The binder covers a surface of the CRISPR-associated endoribonuclease Cas2 from Actinomycetes that has two main parts. One is a largely helical face, where alanines and other nonpolar residues lie among charged side chains. The other is the target's C-terminal strand, which is rich in aromatic residues and pairs with the first strand of the 88-residue minibinder.

Target sequence: MATLTVIAAYDVREDDRRARLAALLQAYGDRVQKSVFVMMLEEEELEELRGHVGRIIDPKTDSFLVYRQCSPCWDKQLTVGQARTPSPVRYWAVF

Starting binder sequence: PRYVVRGYDEGDHVIYVAETRSREYQREFLRYLERNGYSSEPGSRASYMFIINRRIDGERRYYIFIVIRRREARAFERAIEEYKRLLQ

Co-folded model of the target and the binder:
């Protein structure tokens, strides 16, 4: 099973579109900066993600960037300060 | 458990992530949400809603993502608590 390490970064100014995009990226990965996510995806999932993003963003004003990282390159990443910003959980229900 | 629902702040919204144990429970939860006005259709109480099913490490994961305006978050959470009560 081929899994890609993907870094996604975006600049979306409109609040509704930004919340939608953030929700989508949380489905696929982890937030590491306010507008940056890291995801471990299969090729099929990346294609699905591209489709979803296309239905959310406004191509005239928004940007969405995807970088594929080779595994050895990812293993050599440098982390300074808070590289991962945990999202506070405001609600939790298990049933 | 059938359902794990987590809510995360996102500016003027809250993102709710519902993980369900099976495709069947996902459909049941989605039907409940729709009866309470939460859908992917225009006029929905949800600002945005979508379904994602993934395969992670050989296991299927079934999700519903629901984006709710912050001022309406308590009403959504009350609807979730009511669903929890109905399943007891």
């Amino acid at each position: 099973m081929a899994t890609l390490t993907v870094i996604a970064a975006y600049d979306v100014r409109e609040d509704d579109r930004r919340a939608r995009l953030a929700a989508l990226l949380q489905a696929y990965g982890d937030r590491v900066q306010k507008s940056v996510f890291v995801m471990m995806l299969e090729e099929e999932e990346l294609e699905e993600l591209r489709g979803h993003v296309g239905r959310i963003i406004d191509p005239k004003t928004d940007s969405f960037l995807v970088y594929r990282q080779c595994s050895p390159c990812w293993d050599k990443q440098l982390t300074v300060g808070q590289a991962r910003t945990p999202s506070p959980v405001r609600y939790w229900a298990v049933f | 458990p059938r359902y794990v629902v987590r809510g995360y702040d996102e500016g003027d919204h809250v993102i709710y992530v519902a993980e369900t144990r099976s495709r069947e429970y996902q459909r049941e939860f989605l039907r409940y949400l729709e009866r309470n006005g939460y859908s992917s259709e225009p006029g929905s109480r949800a600002s945005y809603m979508f379904i994602i099913n993934r395969r992670i490490d050989g296991e299927r994961r079934y999700y519903i993502f629901i984006v709710i305006r912050r001022r309406e978050a308590r009403a959504f959470e009350r609807a979730i608590e009511e669903y929890k009560r109905l399943l007891q």

All structures, and all verdicts on binding, are computed rather than measured. Each step makes one change to the best design so far and compares the variant with it.

## Step 1: Tyr48 to Asp

Consider Tyr48 to Asp, in the binder's third strand, where the tyrosine rests against target Arg20 and Ile56. The change is predicted to hurt binding. The variant cannot be placed on the target with confidence, so there are no contacts to explain the loss. The starting design is kept.

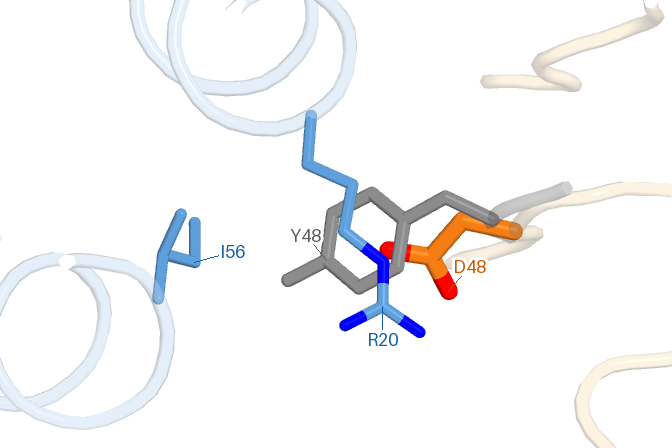
Tyr48 to Asp beside target Arg20 and Ile56, with the old side chain gray, the new one orange and the target's residues blue. These views use one predicted model apiece and draw its polar contacts as dashes; only those that persist from model to model count as bonds in the text.

## Step 2: Arg54 to Phe

Binder Arg54, further along the third strand, hydrogen-bonds to the backbone of target Tyr28 and Met40, lies against Tyr28 and forms a salt bridge with Glu45. Grafting Arg54 to Phe onto the best design so far greatly loosens its predicted grip, and the change is dropped. No reliable pose emerges. A phenyl ring has neither charge nor hydrogen-bond donors, so the loss of the arginine's polar anchoring is a likely cause.

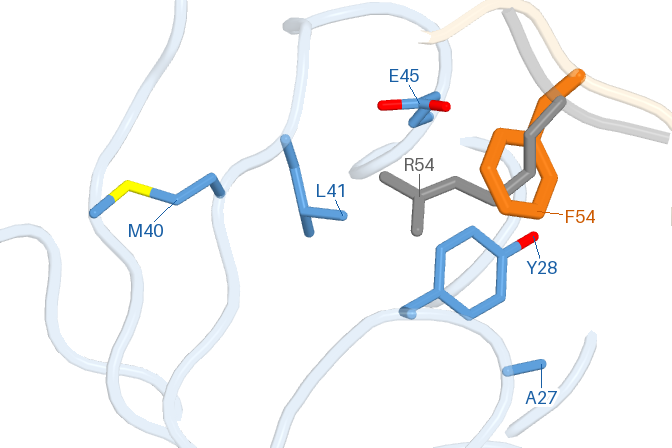
Arg54 to Phe, with the variant laid onto the earlier design's pose, near target Tyr28, Met40 and Glu45.

## Step 3: Glu10 to Ile

Glu10, in the binder's first strand, touches target Ala19 and Ala22 and forms a salt bridge with Arg31. When Glu10 to Ile is set against the best design so far, the predicted advantage goes to the existing design, which stays. The variant's placement is uncertain, but isoleucine cannot pair with an arginine, and any nonpolar contact it offers the alanines presumably fails to compensate.

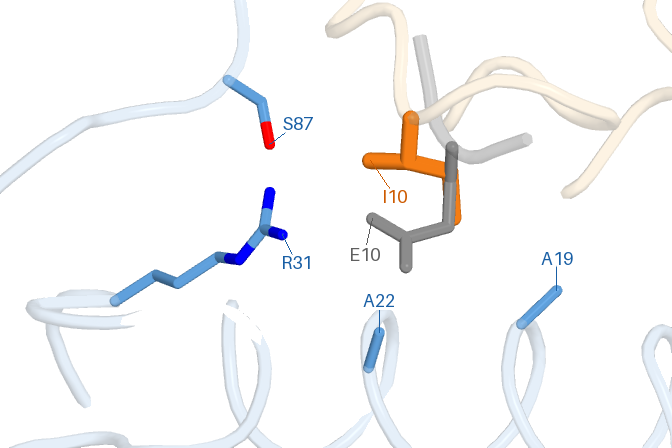
Glu10 to Ile, with target Ala19, Ala22, Arg31 and Ser87.

## Step 4: Phe65 to Ala

Take Phe65 to Ala, in the binder's fourth strand, where the ring sits on Ala23, Gln26 and Ala27 of a target helix. The change is predicted to help binding greatly, and the variant becomes the best design so far.

Ala65 only grazes target Ala23, and the gains appear elsewhere. Binder Tyr8 and Val17 now reach target Gln26, and binder Glu10 gains a salt bridge with target Arg18, although the backbone of binder Ser47 loses its hydrogen bond to target Arg20. The bulky ring probably acts as a wedge, and removing it lets the surrounding sheet settle against the helix. A residue can touch the target extensively and still obstruct its neighbours.

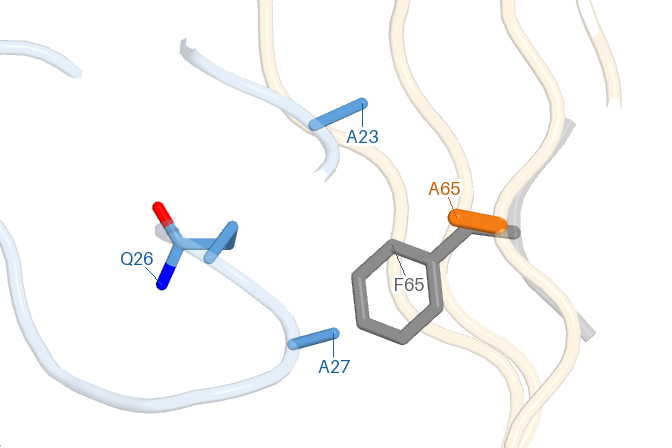
Phe65 to Ala, with target Ala23, Gln26 and Ala27.

## Step 5: His13 to Tyr

His13, in the binder's second strand, hydrogen-bonds to target Asp16 and contacts both Asp16 and Ala19. Adding His13 to Tyr to the best design so far leaves its modelled grip about the same, so histidine stays. The tyrosine lies against target Asp15, Asp16 and Ala19 without that hydrogen bond. Elsewhere, binder Tyr8 gains a hydrogen bond to target Gln26, and binder Tyr63 meets target Ala27. The gains and the loss may roughly cancel.

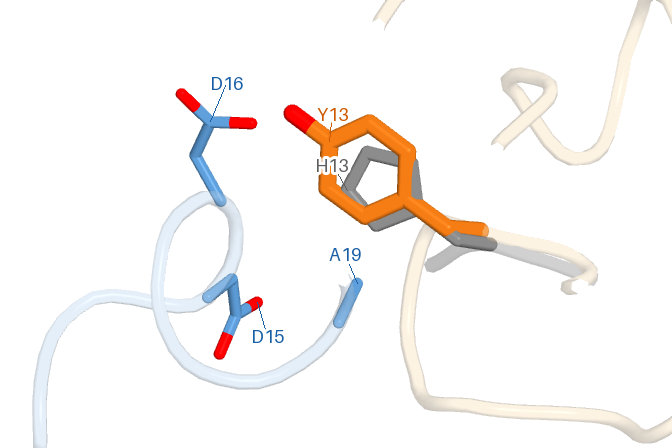
His13 to Tyr, with target Asp15, Asp16 and Ala19.

## Step 6: Arg2 to Lys

Arg2, in the binder's N-terminal loop, shares a main-chain hydrogen bond with target Phe95. Arg2 to Lys versus the best design so far is a predicted tie, and arginine is retained. Lysine makes the same bond, as expected for a contact that does not involve the side chain.

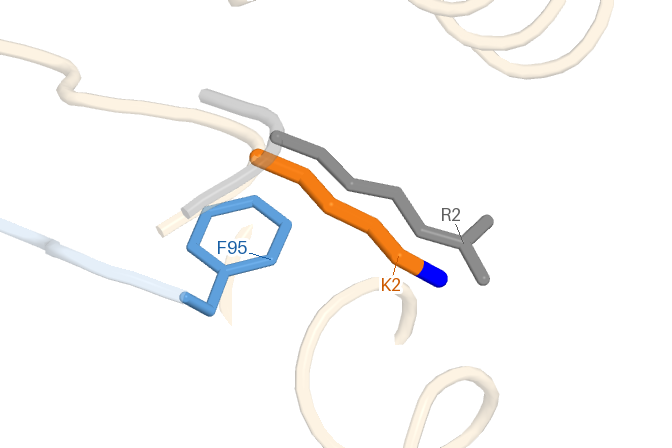
Arg2 to Lys, with target Phe95.

## Step 7: Asp12 to Glu

Consider Asp12 to Glu, in a binder loop that brings the aspartate close to the like charge of target Asp15. The change has no appreciable effect on predicted binding and is not kept. The glutamate only brushes Asp15. It remains negative, so the local electrostatics probably change little.

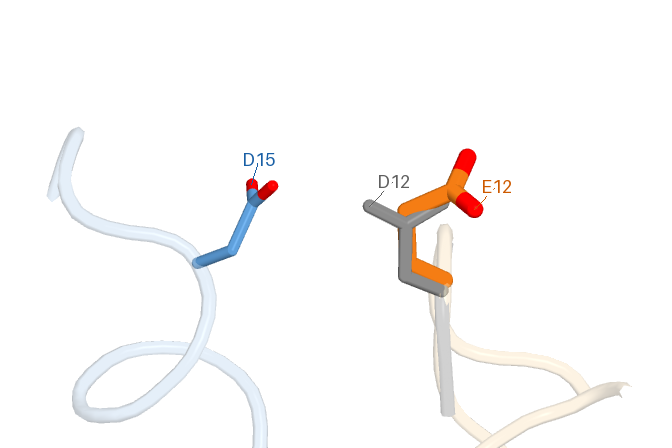
Asp12 to Glu, with target Asp15.

## Step 8: Asp9 to Glu

Asp9, in the binder's first strand, lies against target Arg90 and forms a salt bridge with it. Grafting Asp9 to Glu onto the best design so far leaves its computed grip essentially unchanged, and aspartate stays. Glutamate preserves both the packing and the salt bridge, suggesting that the flexible arginine accommodates either length of acid.

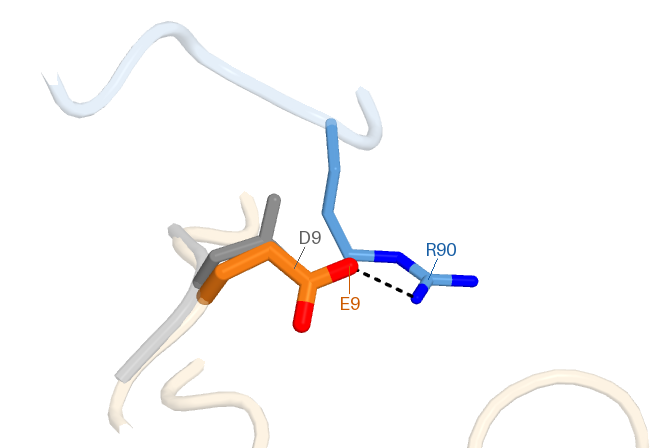
Asp9 to Glu, with target Arg90.

## Step 9: Asp9 to Thr

Asp9 to Thr replaces the same binder acid, the partner of target Arg90, with a neutral, branched residue. Against the best design so far, the prediction is a tie, and the change is set aside. Threonine loses the salt bridge and scarcely reaches Arg90. That bridge may be worth little, perhaps because binder Glu77 also pairs with this arginine.

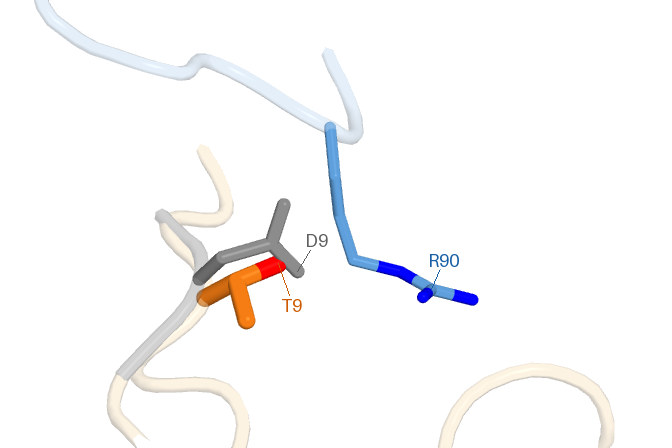
Asp9 to Thr, with target Arg90.

## Step 10: Glu81 to Trp

Take Glu81 to Trp, in the binder's second helix, where the glutamate hydrogen-bonds to target Tyr91. Predicted binding is about the same, so glutamate remains. The tryptophan finds no consistent contact with the target, and binder Ile80 loses its contact with target Tyr91. Neither lost interaction seems essential, and the large ring adds no evident packing.

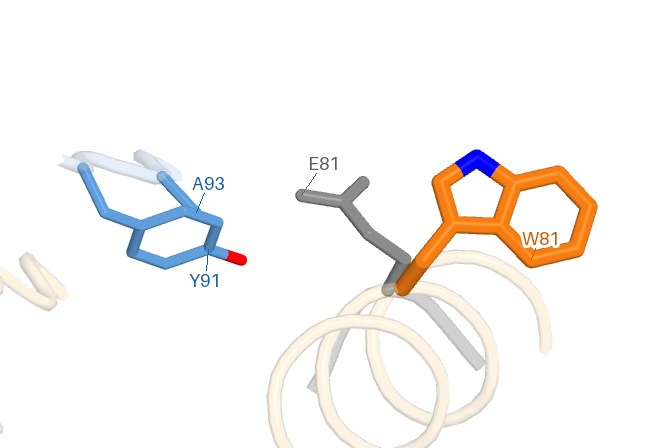
Glu81 to Trp, with target Tyr91 and Ala93.

## Step 11: Pro1 to Met

Pro1, at the binder's N-terminus, rests on target Val94. Introducing Pro1 to Met leaves the predicted grip of the best design so far much as it was, and proline is kept. Methionine rests on the same valine, so either nonpolar side chain appears adequate at this end of the interface.

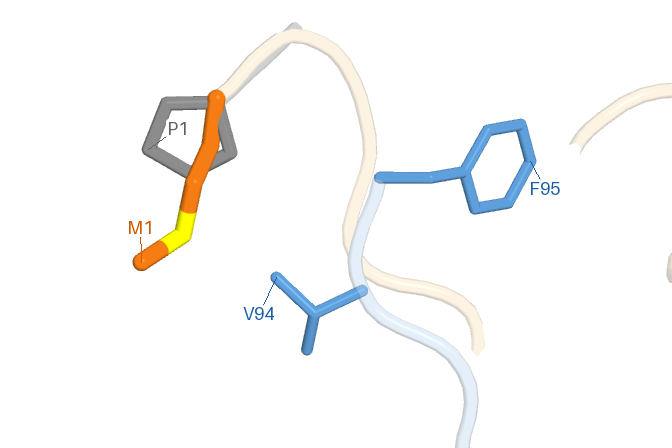
Pro1 to Met, with target Val94 and Phe95.

## Step 12: Asp9 to Ser

Asp9 to Ser puts a small hydroxyl side chain in place of the binder acid that pairs with target Arg90. The computed comparison with the best design so far is level, and aspartate again stays. Serine makes only glancing contact with target Pro88 and Arg90. Together with glutamate and threonine, it suggests that this position does not need a charge.

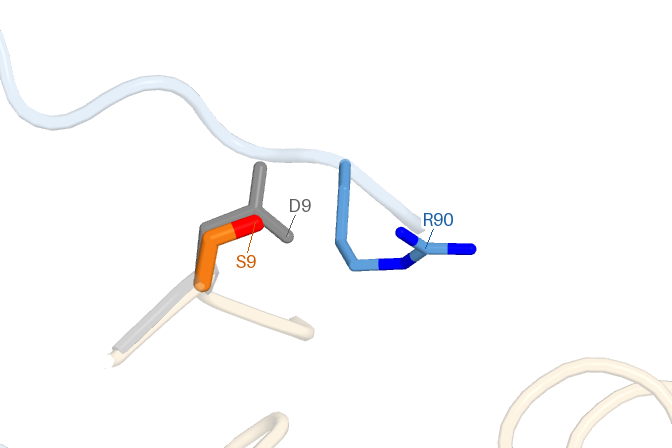
Asp9 to Ser, with target Arg90.

## Step 13: Tyr8 to Phe

Consider Tyr8 to Phe, which removes the hydroxyl from a ring in the binder's first strand that contacts target Gln26 and Val89. The change is predicted to make little difference to binding and is not carried forward. Phenylalanine keeps both partners, which suggests that the ring matters more than the hydroxyl. Elsewhere, binder Tyr48 loses touch with target Ile56 at no evident cost.

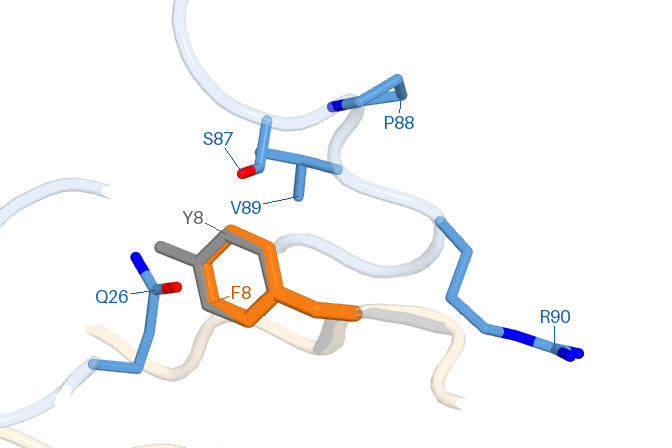
Tyr8 to Phe, with target Gln26, Val89 and nearby residues.

## Step 14: Tyr48 to Met

Binder Tyr48 still lies against target Arg20 and Ile56 in the best design so far. Grafting on Tyr48 to Met leaves the modelled grip about the same, so tyrosine stays. Methionine keeps only the Arg20 contact, while binder Phe50 exchanges target Ala23 for Arg20 and Ile56. The neighbouring ring thus seems able to cover surface that the tyrosine vacates.

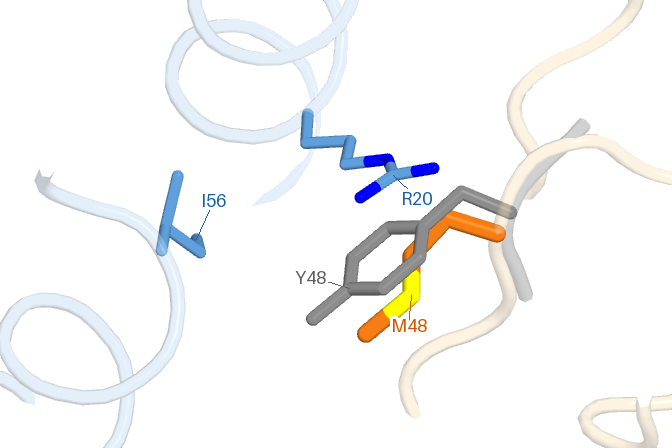
Tyr48 to Met, with target Arg20 and Ile56.

## Step 15: Lys84 to Tyr

Lys84, in the binder's second helix, leans on target Phe95. Lys84 to Tyr versus the best design so far gives neither a predicted advantage, and lysine is retained. Tyrosine contacts the same residue, and its ring apparently offers no more there than the lysine's hydrocarbon stem.

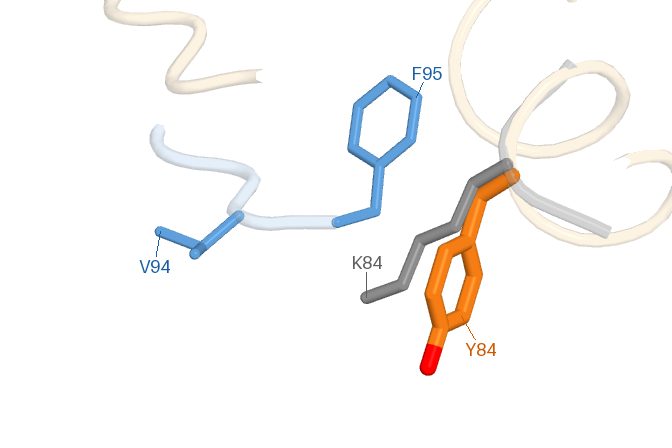
Lys84 to Tyr, with target Val94 and Phe95.

## Step 16: Ile80 to Met

Take Ile80 to Met, in the same binder helix, where the isoleucine touches target Tyr91 and Phe95. Computed binding hardly changes, and isoleucine remains. Methionine keeps Tyr91 but not Phe95, and binder Tyr48 loses its contact with target Ile56. Other binder residues surround Phe95, which may make the contribution from position 80 dispensable.

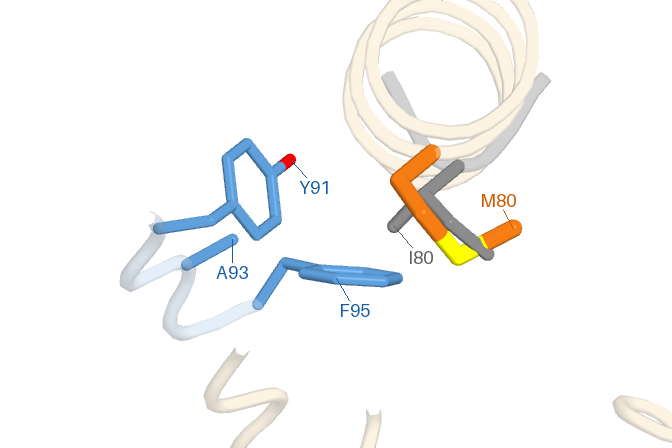
Ile80 to Met, with target Tyr91, Ala93 and Phe95.

## Step 17: Tyr48 to Asp

Tyr48 to Asp is now made in the binder carrying Ala65, where the tyrosine contacts target Arg20 and Ile56. Grafting it onto this design improves the predicted grip, and the variant becomes the best design so far.

Asp48 lies against target Arg20 and forms a salt bridge with it. Binder Phe50 leaves target Ala23 for Arg20 and Ile56, and binder Glu10 loses its bridge to target Arg18. Methionine produces the same Phe50 shift without a gain, so the new charge pair is the likely benefit. The identical change is unfavourable in step 1, where the only difference is Phe65. Aspartate may pay off only once the sheet can sit close to the helix.

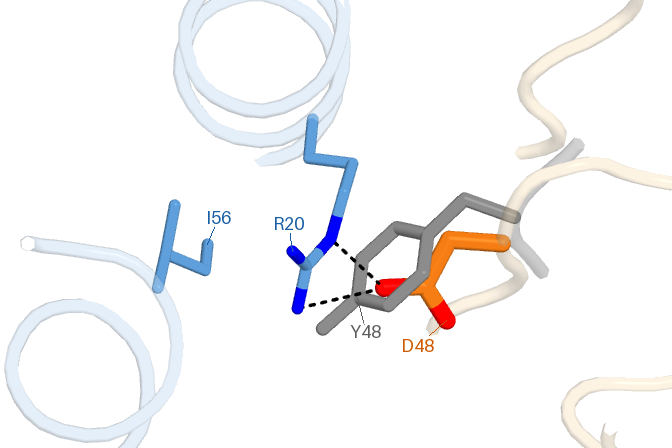
Tyr48 to Asp, with target Arg20 and Ile56.

## Step 18: Ala65 to Glu

Ala65, in the binder's fourth strand, now rests on target Ala23. When Ala65 to Glu is set against the best design so far, the existing design has a large predicted advantage, and alanine is kept.

The glutamate touches target Ala27 and hydrogen-bonds to its backbone, and binder Ile52 also reaches Ala27. However, binder Tyr8 loses target Gln26, and binder Val17 loses both Gln26 and Ala27. These Gln26 contacts are the ones that appear when Phe65 is removed, so a larger side chain probably props the sheet away again. Partly burying a charge may add to the cost.

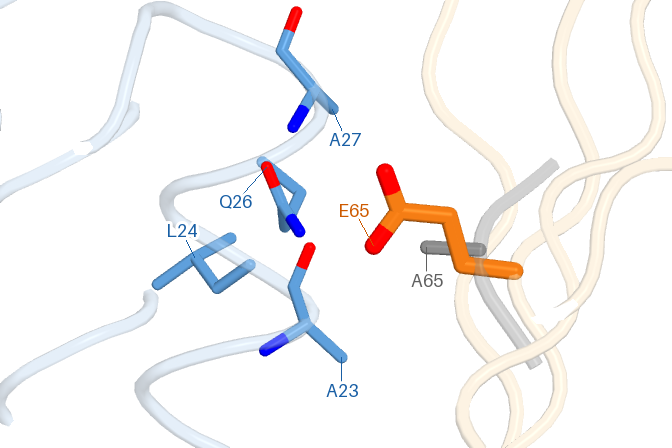
Ala65 to Glu, with target Ala23, Leu24, Gln26 and Ala27.

## The resulting design

The best design overall carries Phe65 to Ala and Tyr48 to Asp. It is predicted to bind far better than the starting design, and its interface is modelled with confidence.

Final binder sequence: PRYVVRGYDEGDHVIYVAETRSREYQREFLRYLERNGYSSEPGSRASDMFIINRRIDGERRYYIAIVIRRREARAFERAIEEYKRLLQ

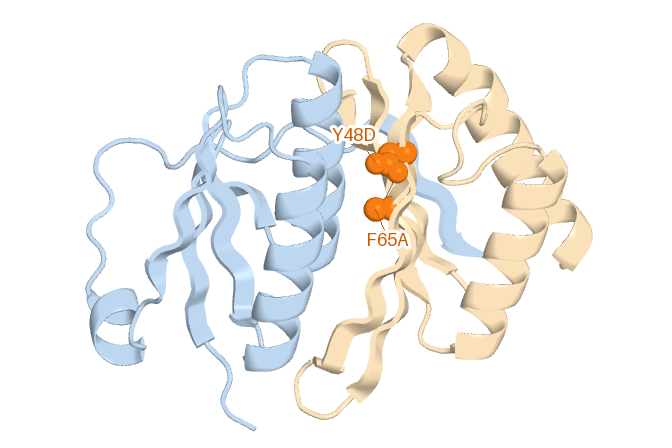
The whole final complex, with the target pale blue, the binder pale orange and the side chains that differ from the start as orange spheres.

## What the target asks of a binder

The predictions favor a binder sheet that lies close against the target helix bearing Ala23, Gln26 and Ala27. Binder position 65 does best small: alanine is far preferable to phenylalanine or glutamate, apparently because it lets binder Tyr8 and Val17 reach the helix. Nearby, binder Phe50 and Ile52 provide nonpolar cover for target Leu24, Tyr28 and Ile56.

Around this patch, the predictions favor complementary charges. Binder Arg54 pairs with target Glu45 and bonds to the target backbone, and binder Glu10 pairs with target Arg31. Binder Asp48 pairs with target Arg20, and is favored alongside Ala65 but not Phe65.

Along the target's C-terminal strand, the modelled interface rests on main-chain hydrogen bonds from binder residues 2, 3, 5 and 7, with the second helix covering target Tyr91 and Phe95. The side chains tried in this region, and at binder positions 12 and 13, make little predicted difference. What the predictions advise against is bulk at position 65, and nonpolar replacements for Arg54 or Glu10.